User: The target is a plasmid maintenance system killer protein from Burkholderiaceae, possibly a single domain of it, and the binder is an antibody Fv.

Target sequence: MIRSLSDKTTAAIYCGQSVHTLPAHIQADALRKLAILDAASSLPDMVAPPANRLEPVLGKRRGHWRVRIKGPWHLCFRFINGEAWDVGIAEYEE

Starting antibody: VH: QVQLQESGPGLVKPSQTLSLTCSFSGFSLTNSLVIVGWIRQPSGKGLEWLAYIHELDATLYNPSLKSRLTISKDTSKNQVSLKITSVTAADTAVYFCARRQFTGLDYWGQGTLVTVSS VL: DIQMTQSTSSLSASVGDRVTITCRASQRIDGLLAWYQQKPGKAVKLLIYYASKLQSGVPSRFSGSGSGTDYTLTISSLQQEDFATYFCQQHYLGTETFGQGTKLEIK

The two are predicted to dock like this:
Amino acid sequence: MIRSLSDKTTAAIYCGQSVHTLPAHIQADALRKLAILDAASSLPDMVAPPANRLEPVLGKRRGHWRVRIKGPWHLCFRFINGEAWDVGIAEYEE
Amino acid sequence: QVQLQESGPGLVKPSQTLSLTCSFSGFSLTNSLVIVGWIRQPSGKGLEWLAYIHELDATLYNPSLKSRLTISKDTSKNQVSLKITSVTAADTAVYFCARRQFTGLDYWGQGTLVTVSS
Amino acid sequence: DIQMTQSTSSLSASVGDRVTITCRASQRIDGLLAWYQQKPGKAVKLLIYYASKLQSGVPSRFSGSGSGTDYTLTISSLQQEDFATYFCQQHYLGTETFGQGTKLEIK
Repeated sequence: MIRSLSDKTTAAIYCGQSVHTLPAHIQADALRKLAILDAASSLPDMVAPPANRLEPVLGKRRGHWRVRIKGPWHLCFRFINGEAWDVGIAEYEE
Repeated sequence: QVQLQESGPGLVKPSQTLSLTCSFSGFSLTNSLVIVGWIRQPSGKGLEWLAYIHELDATLYNPSLKSRLTISKDTSKNQVSLKITSVTAADTAVYFCARRQFTGLDYWGQGTLVTVSS
Repeated sequence: DIQMTQSTSSLSASVGDRVTITCRASQRIDGLLAWYQQKPGKAVKLLIYYASKLQSGVPSRFSGSGSGTDYTLTISSLQQEDFATYFCQQHYLGTETFGQGTKLEIK
């Protein structure tokens, strides 16, 4: 279950709004990945399909996880006791 | 303990602006994943979603009505407002506000009837 | 735009019956579907989300199923309090549309 969002762009996608700050072609996939994350009760629930590429985030956002939306675009979040916190859409190098 | 209550004018003349207010308690539009929205139901007909607003000011409008709709919030008063411009008889309906989780509308107000008539 | 169709507008049943209400989407919605109960003079109640997950506080006699375009709400043993109008709603890709409703009436 998602408990907080990190930014206004992610909040817009969460509401179903199209945003100018993200590539148009990823926004439907981002919404779908948010739905999958909201339904998840454990991190293994985020592994289906395999293309999700659940990975720990290194560096400044240490303690976060990421799952792939499409291309370099990911959901980044903390996952604690079945809950997802600070959920945001971010671009990472592959 | 979550409660939502709609208030509106009851009667509005054609071509005027319809203004609705949703007052809620048991939750806040601060530091949470709260979406509040408006849905309407014309007499004997189905439900029609109108608009959503989020704590971080994200908004979403029904595309068929977008040019006539404005949703806004007053976080300090726990209120969300909807304006519908240039009303006609087709805007006569019961208007509901509801809290949305990502998955659905989990708490609804009881609704307020608005009649558009000369 | 995604249209939701509930082909049955009215359904008669008796207490204890198993009742199934159907909802069809005009395109695939990947299970982003909710079911609601509406009674006169009462607030609308969310029953099912993500097509099949039971909302907290909803009796276990309610269940949802389906995938792709075809979805169902089932009441396994109808109770007196279950006579109401039932709506499906999709929220795939950020659009929101409701089915026309199915009124469940006492026989």

Where is the site?

Expert: It spans the target's N-terminal loop, M1 to L5, a helical stretch from K8 to C15, loop residues G16 and Q17, and a helical face from L31 to A39. All structures and binding outcomes here are computed predictions, not measurements.

Antibody residues are marked heavy or light and numbered sequentially along each chain; unmarked residues are the target's. Each candidate is built on and compared with the baseline, the best design so far.

User: Heavy F102 rests against Y14, L31, L34, A35 and D38. For binding, is heavy F102L an upgrade or a downgrade?

Expert: Neither; it is predicted to be a sideways move, so the baseline stays. Leucine keeps Y14, L34 and D38, which suggests the aromatic ring is dispensable.

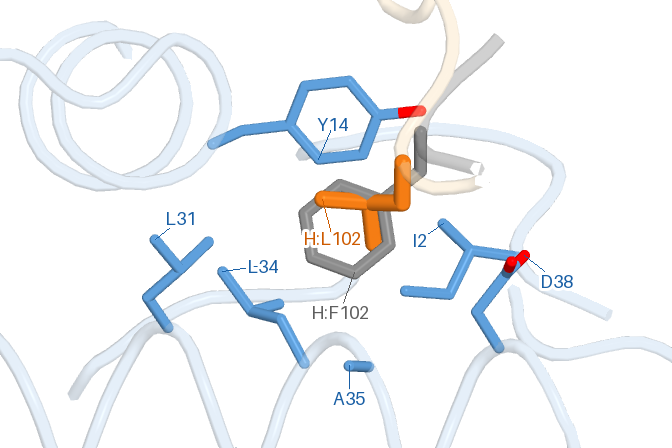
Heavy F102L, with the old side chain gray, the new one orange, and target residues including Y14, L34 and D38 blue. These views use one predicted model apiece and draw its polar contacts as dashes; a bond that most other predictions lack is treated as absent in the text.

User: Heavy Y52 grazes C15, and light K53 grazes A39. Would heavy Y52N with light K53T bind better or worse?

Expert: About the same, by prediction, and neither is kept. The new residues make no steady target contact, but there is probably little to lose.

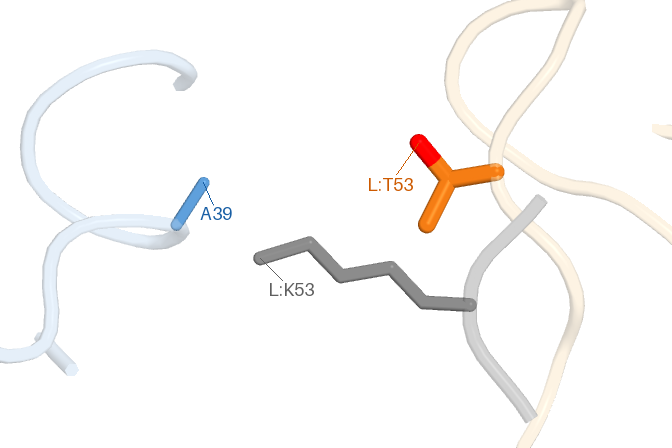
Light K53T beside target A39.

User: Heavy L33 lies against I2 through L5 and Y14, heavy L60 meets G16 and Q17, and light G94 brushes G16 and L31. Do heavy L33W, heavy L60F and light G94T make the antibody stickier?

Expert: No, it is predicted to be far less sticky, and it has no reliable placement on the target. All three replacements add bulk, so crowding is plausible, though none can be singled out.

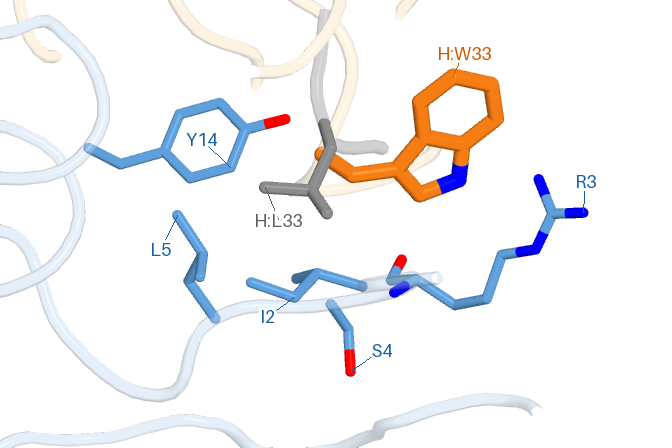
Heavy L33W with target I2 through L5 and Y14.

User: Heavy A58 contacts A12, heavy R100 skims Y14 and C15, and light L93 contacts A28. Where does a candidate with heavy A58E, heavy R100G and light L93G land?

Expert: Far below the baseline in predicted binding. The complex is too uncertain for contacts to explain why; altered charge and more flexible loops are both possibilities.

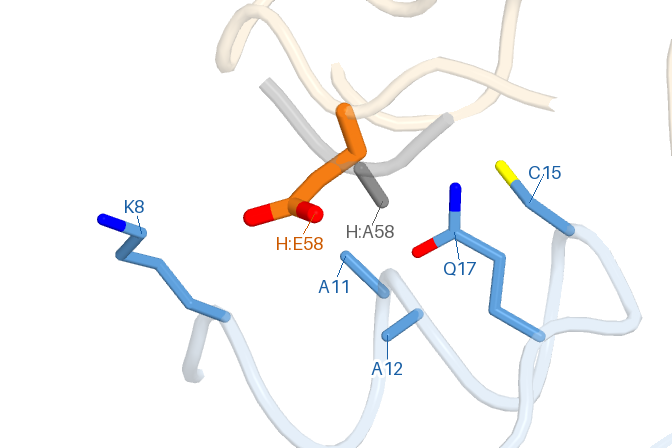
Heavy A58E with target K8, A11, A12, C15 and Q17.

User: Heavy L33 lines the N-terminal loop, heavy L56 touches A11, and heavy R100 skims Y14 and C15. Are heavy L33T, L56D and R100K together an upgrade or a downgrade?

Expert: A large predicted downgrade, without a dependable bound structure. Making two leucine positions polar may cost hydrophobic packing, and lysine may be a poor substitute for arginine despite sharing its charge.

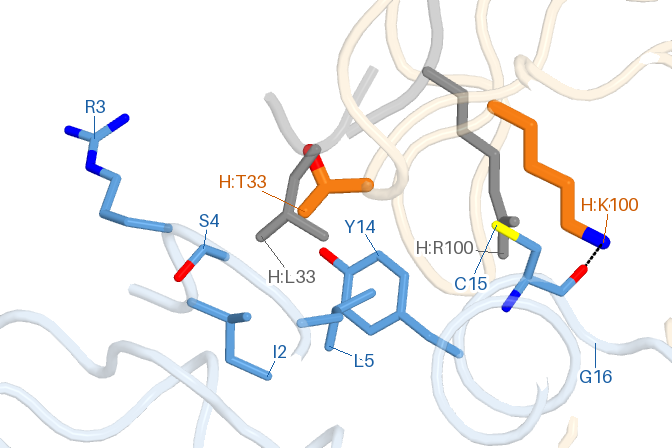
Heavy L33T and R100K with target I2 through L5 and Y14 through G16.

User: Heavy T59 hydrogen-bonds through its backbone to Q17, and heavy F102 sits between Y14 and the helical face. Would heavy T59Y with heavy F102R bind better or worse?

Expert: Neither; expected binding is about the same, and the baseline stands. The arginine contacts M1 and D38 and makes a backbone hydrogen bond to Y14. The tyrosine only brushes Q17, while heavy L33 loses S4 and heavy L60 loses Q17. Gains and losses may cancel.

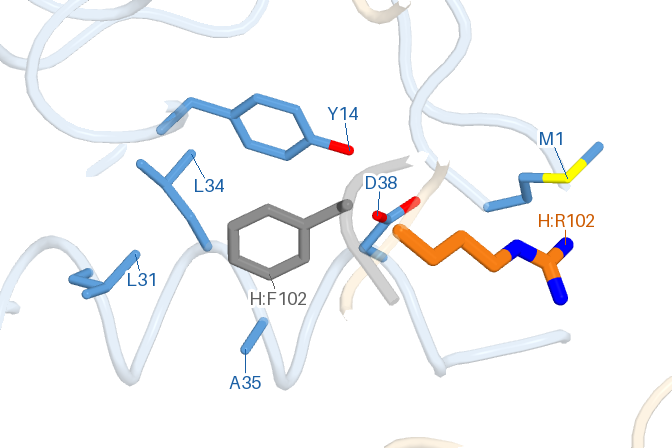
Heavy F102R among target residues including M1, Y14 and D38.

User: Heavy L60 meets G16 and Q17, and heavy F102 meets Y14 and the helical face. Do heavy L60F and F102Y make the antibody stickier?

Expert: No, far less sticky in the prediction, with no trustworthy contacts to inspect. Both candidates containing heavy L60F fare badly, which casts suspicion on it, but the tyrosine's added hydroxyl could also fit poorly.

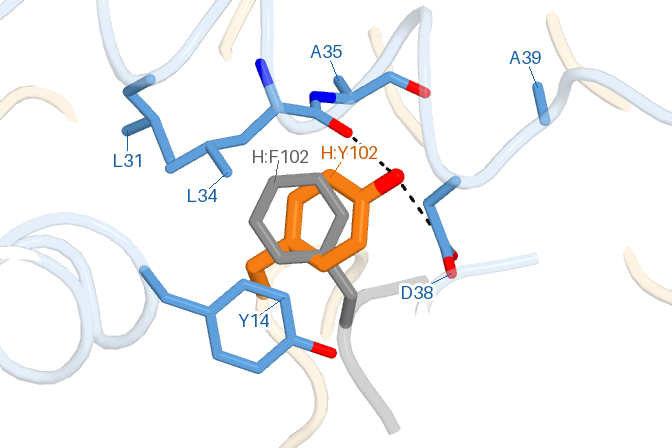
Heavy F102Y with target Y14, L31, L34, A35, D38 and A39.

User: Heavy R100 has only glancing contact with Y14 and C15. Where does heavy R100E alone land?

Expert: Far below the baseline in computed binding, with its position on the target unresolved. A residue can therefore matter despite sparse contacts. Arginine may support the loop's shape or favor nearby backbone carbonyls, to which glutamate cannot donate hydrogen bonds.

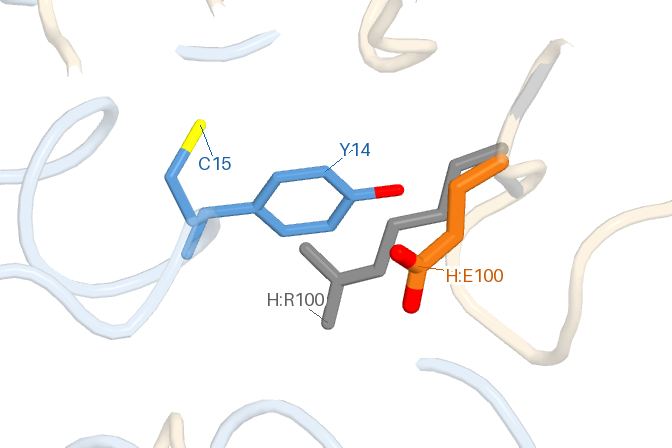
Heavy R100E laid onto the baseline's pose, beside target Y14 and C15.

User: Light Y50 rests on A35 and A39 and hydrogen-bonds to D38 and the A35 backbone. Heavy L60 meets G16 and Q17, and heavy R100 skims Y14 and C15. Is light Y50W with heavy L60M and R100S an upgrade or a downgrade?

Expert: A large downgrade is predicted, and no convincing complex emerges. Losing the arginine may be enough, although tryptophan also lacks tyrosine's hydrogen-bonding hydroxyl.

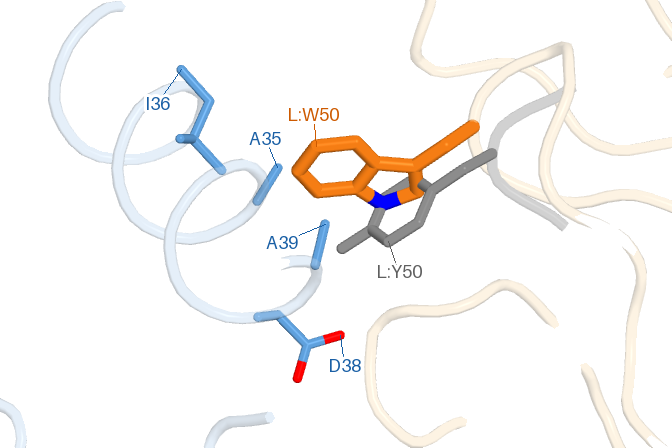
Light Y50W with target A35, I36, D38 and A39.

User: Heavy Y52 grazes C15, heavy L56 touches A11, and light G94 brushes G16 and L31. Would heavy Y52E, heavy L56N and light G94Q bind better or worse?

Expert: Far worse than the baseline, by prediction. The geometry is uncertain, so lost hydrophobic surface or crowding at the former glycine remain guesses.

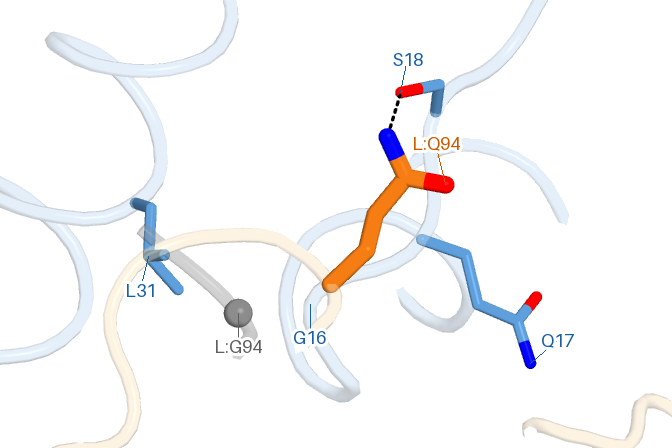
Light G94Q with target G16, Q17, S18 and L31.

User: Heavy L33 covers I2 through L5 and Y14, heavy Q101 just reaches Y14, and heavy F102 meets Y14 and the helical face. Do heavy L33V, Q101R and F102L make the antibody stickier?

Expert: Yes, it is predicted to be stickier, and this becomes the baseline. Valine keeps the old packing, and leucine contacts Y14, L34, A35 and D38; both make backbone hydrogen bonds to Y14. Heavy R101 hydrogen-bonds to the I2 backbone and heavy R100 to the Y14 backbone, while light Y50 settles against D38.

Smaller side chains may let the backbones approach more closely. Heavy F102L is neutral alone, so the gain presumably needs at least one of its companions.

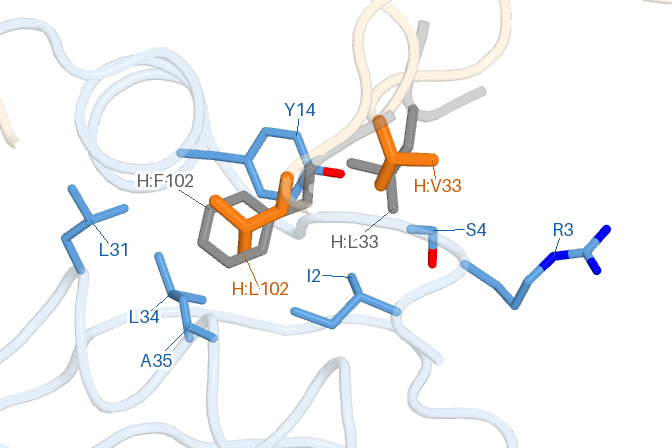
Heavy L33V and F102L with target I2, R3, S4, Y14, L31, L34 and A35.

User: Now heavy S32 hydrogen-bonds to the L5 backbone, heavy L60 grazes C15, and heavy L102 has the contacts just described. Where do heavy S32P, L60I and L102F land together?

Expert: Below the baseline in predicted binding. Phenylalanine retains leucine's contacts and adds L31, and isoleucine brushes C15 and G16. Proline leans on S4 but cannot donate the hydrogen bond to L5, a plausible cause that this candidate does not isolate.

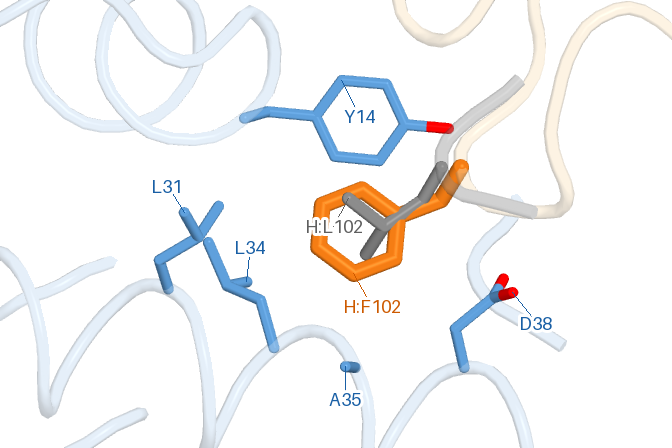
Heavy L102F with target Y14, L31, L34, A35 and D38.

User: Heavy N31 just reaches R3, and heavy R100 bonds to the Y14 backbone. Are heavy N31F and R100H an upgrade or a downgrade?

Expert: A predicted downgrade. Phenylalanine still only grazes R3, histidine has no lasting target contact, and light L32 loses L31. Heavy R101 gains a salt bridge with D38, apparently too little to compensate. Histidine is probably too short to replace arginine's hydrogen bond.

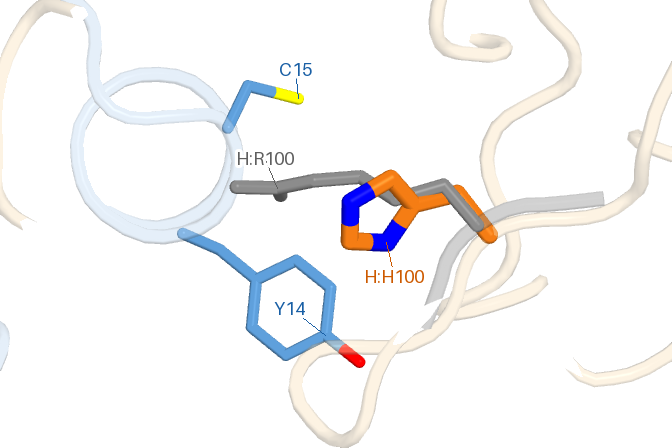
Heavy R100H beside target Y14 and C15.

User: Light D30 lies against R32. Does light D30S make the antibody stickier?

Expert: No, it is modelled as about equally sticky, so aspartate stays. Serine also contacts R32, suggesting that negative charge is not essential here.

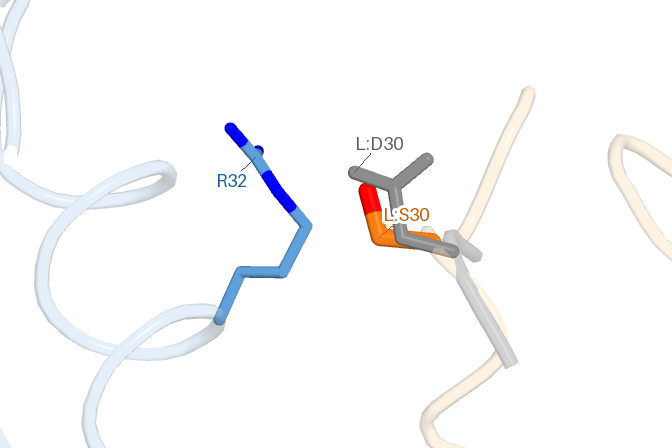
Light D30S beside target R32.

User: In this baseline, heavy A58 skims C15 and Q17, while light L93 contacts G16, Q27, A28 and L31. Would heavy A58I with light L93T bind better or worse?

Expert: Better, by prediction, and both replacements carry forward. Isoleucine lies across K8, A11, A12 and C15, whereas threonine makes no steady contact. Heavy T59 regains its backbone bond to Q17 and heavy L60 presses against C15, though heavy L56 loses A11. Added hydrophobic packing along the helix likely outweighs the losses, but neither replacement appears alone.

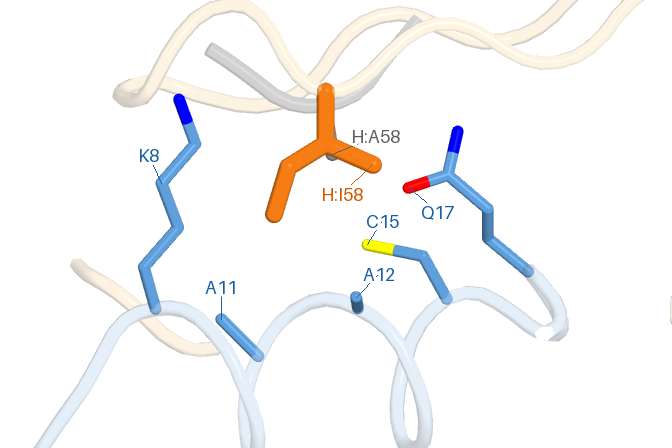
Heavy A58I with target K8, A11, A12, C15 and Q17.

User: Heavy G104 has no consistent contact with the target. Does heavy G104Y make the antibody stickier?

Expert: Yes, stickier in the prediction, and it joins the baseline. Tyrosine hydrogen-bonds to D38. Heavy R101 also gains contact with M1, a bond to the I2 backbone and a salt bridge with D38, and no longer sits close to the like-charged R3. Tyrosine seems both to reach a partner that glycine cannot and to help position that arginine.

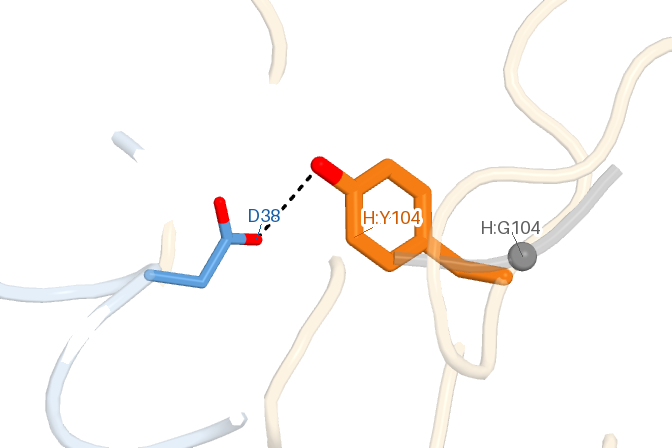
Heavy G104Y beside target D38.

User: Which design ranks highest overall?

Expert: The one carrying heavy L33V, A58I, Q101R, F102L and G104Y with light L93T. Its predicted binding is far better than the starting antibody's, and its interface is modelled with confidence.

Its sequence: VH: QVQLQESGPGLVKPSQTLSLTCSFSGFSLTNSVVIVGWIRQPSGKGLEWLAYIHELDITLYNPSLKSRLTISKDTSKNQVSLKITSVTAADTAVYFCARRRLTYLDYWGQGTLVTVSS VL: DIQMTQSTSSLSASVGDRVTITCRASQRIDGLLAWYQQKPGKAVKLLIYYASKLQSGVPSRFSGSGSGTDYTLTISSLQQEDFATYFCQQHYTGTETFGQGTKLEIK

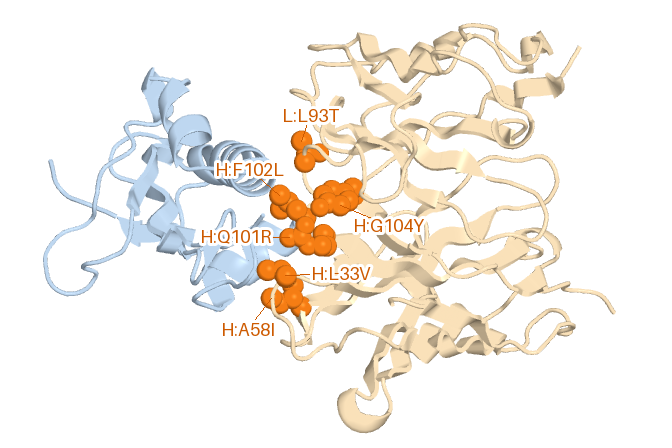
The whole final complex, with the target pale blue, the antibody pale orange, and side chains that differ from the start as orange spheres.

User: What does this target want from a binder?

Expert: The predictions favor aliphatic packing around Y14 and C15: heavy V33 along the N-terminal loop, heavy I35 on both residues, heavy I58 across their helix, and heavy L102 toward L31, L34 and A35, although that last position tolerates some variety.

Around this core, they favor hydrogen-bond donors for exposed target backbone, with heavy S32 at L5, heavy R100 at Y14 and C15, and heavy R101 at I2. The acidic D38 is met by that last arginine and two tyrosines, heavy Y104 and light Y50.

The clearest thing to avoid is replacing heavy R100, since every candidate that does so ranks lower. With less certainty, because these replacements come in groups, the predictions also disfavor aromatic bulk at heavy 33 and 60, polar residues at heavy 33 and 56, glutamate at heavy 58, proline at heavy 32, and larger side chains at light G94.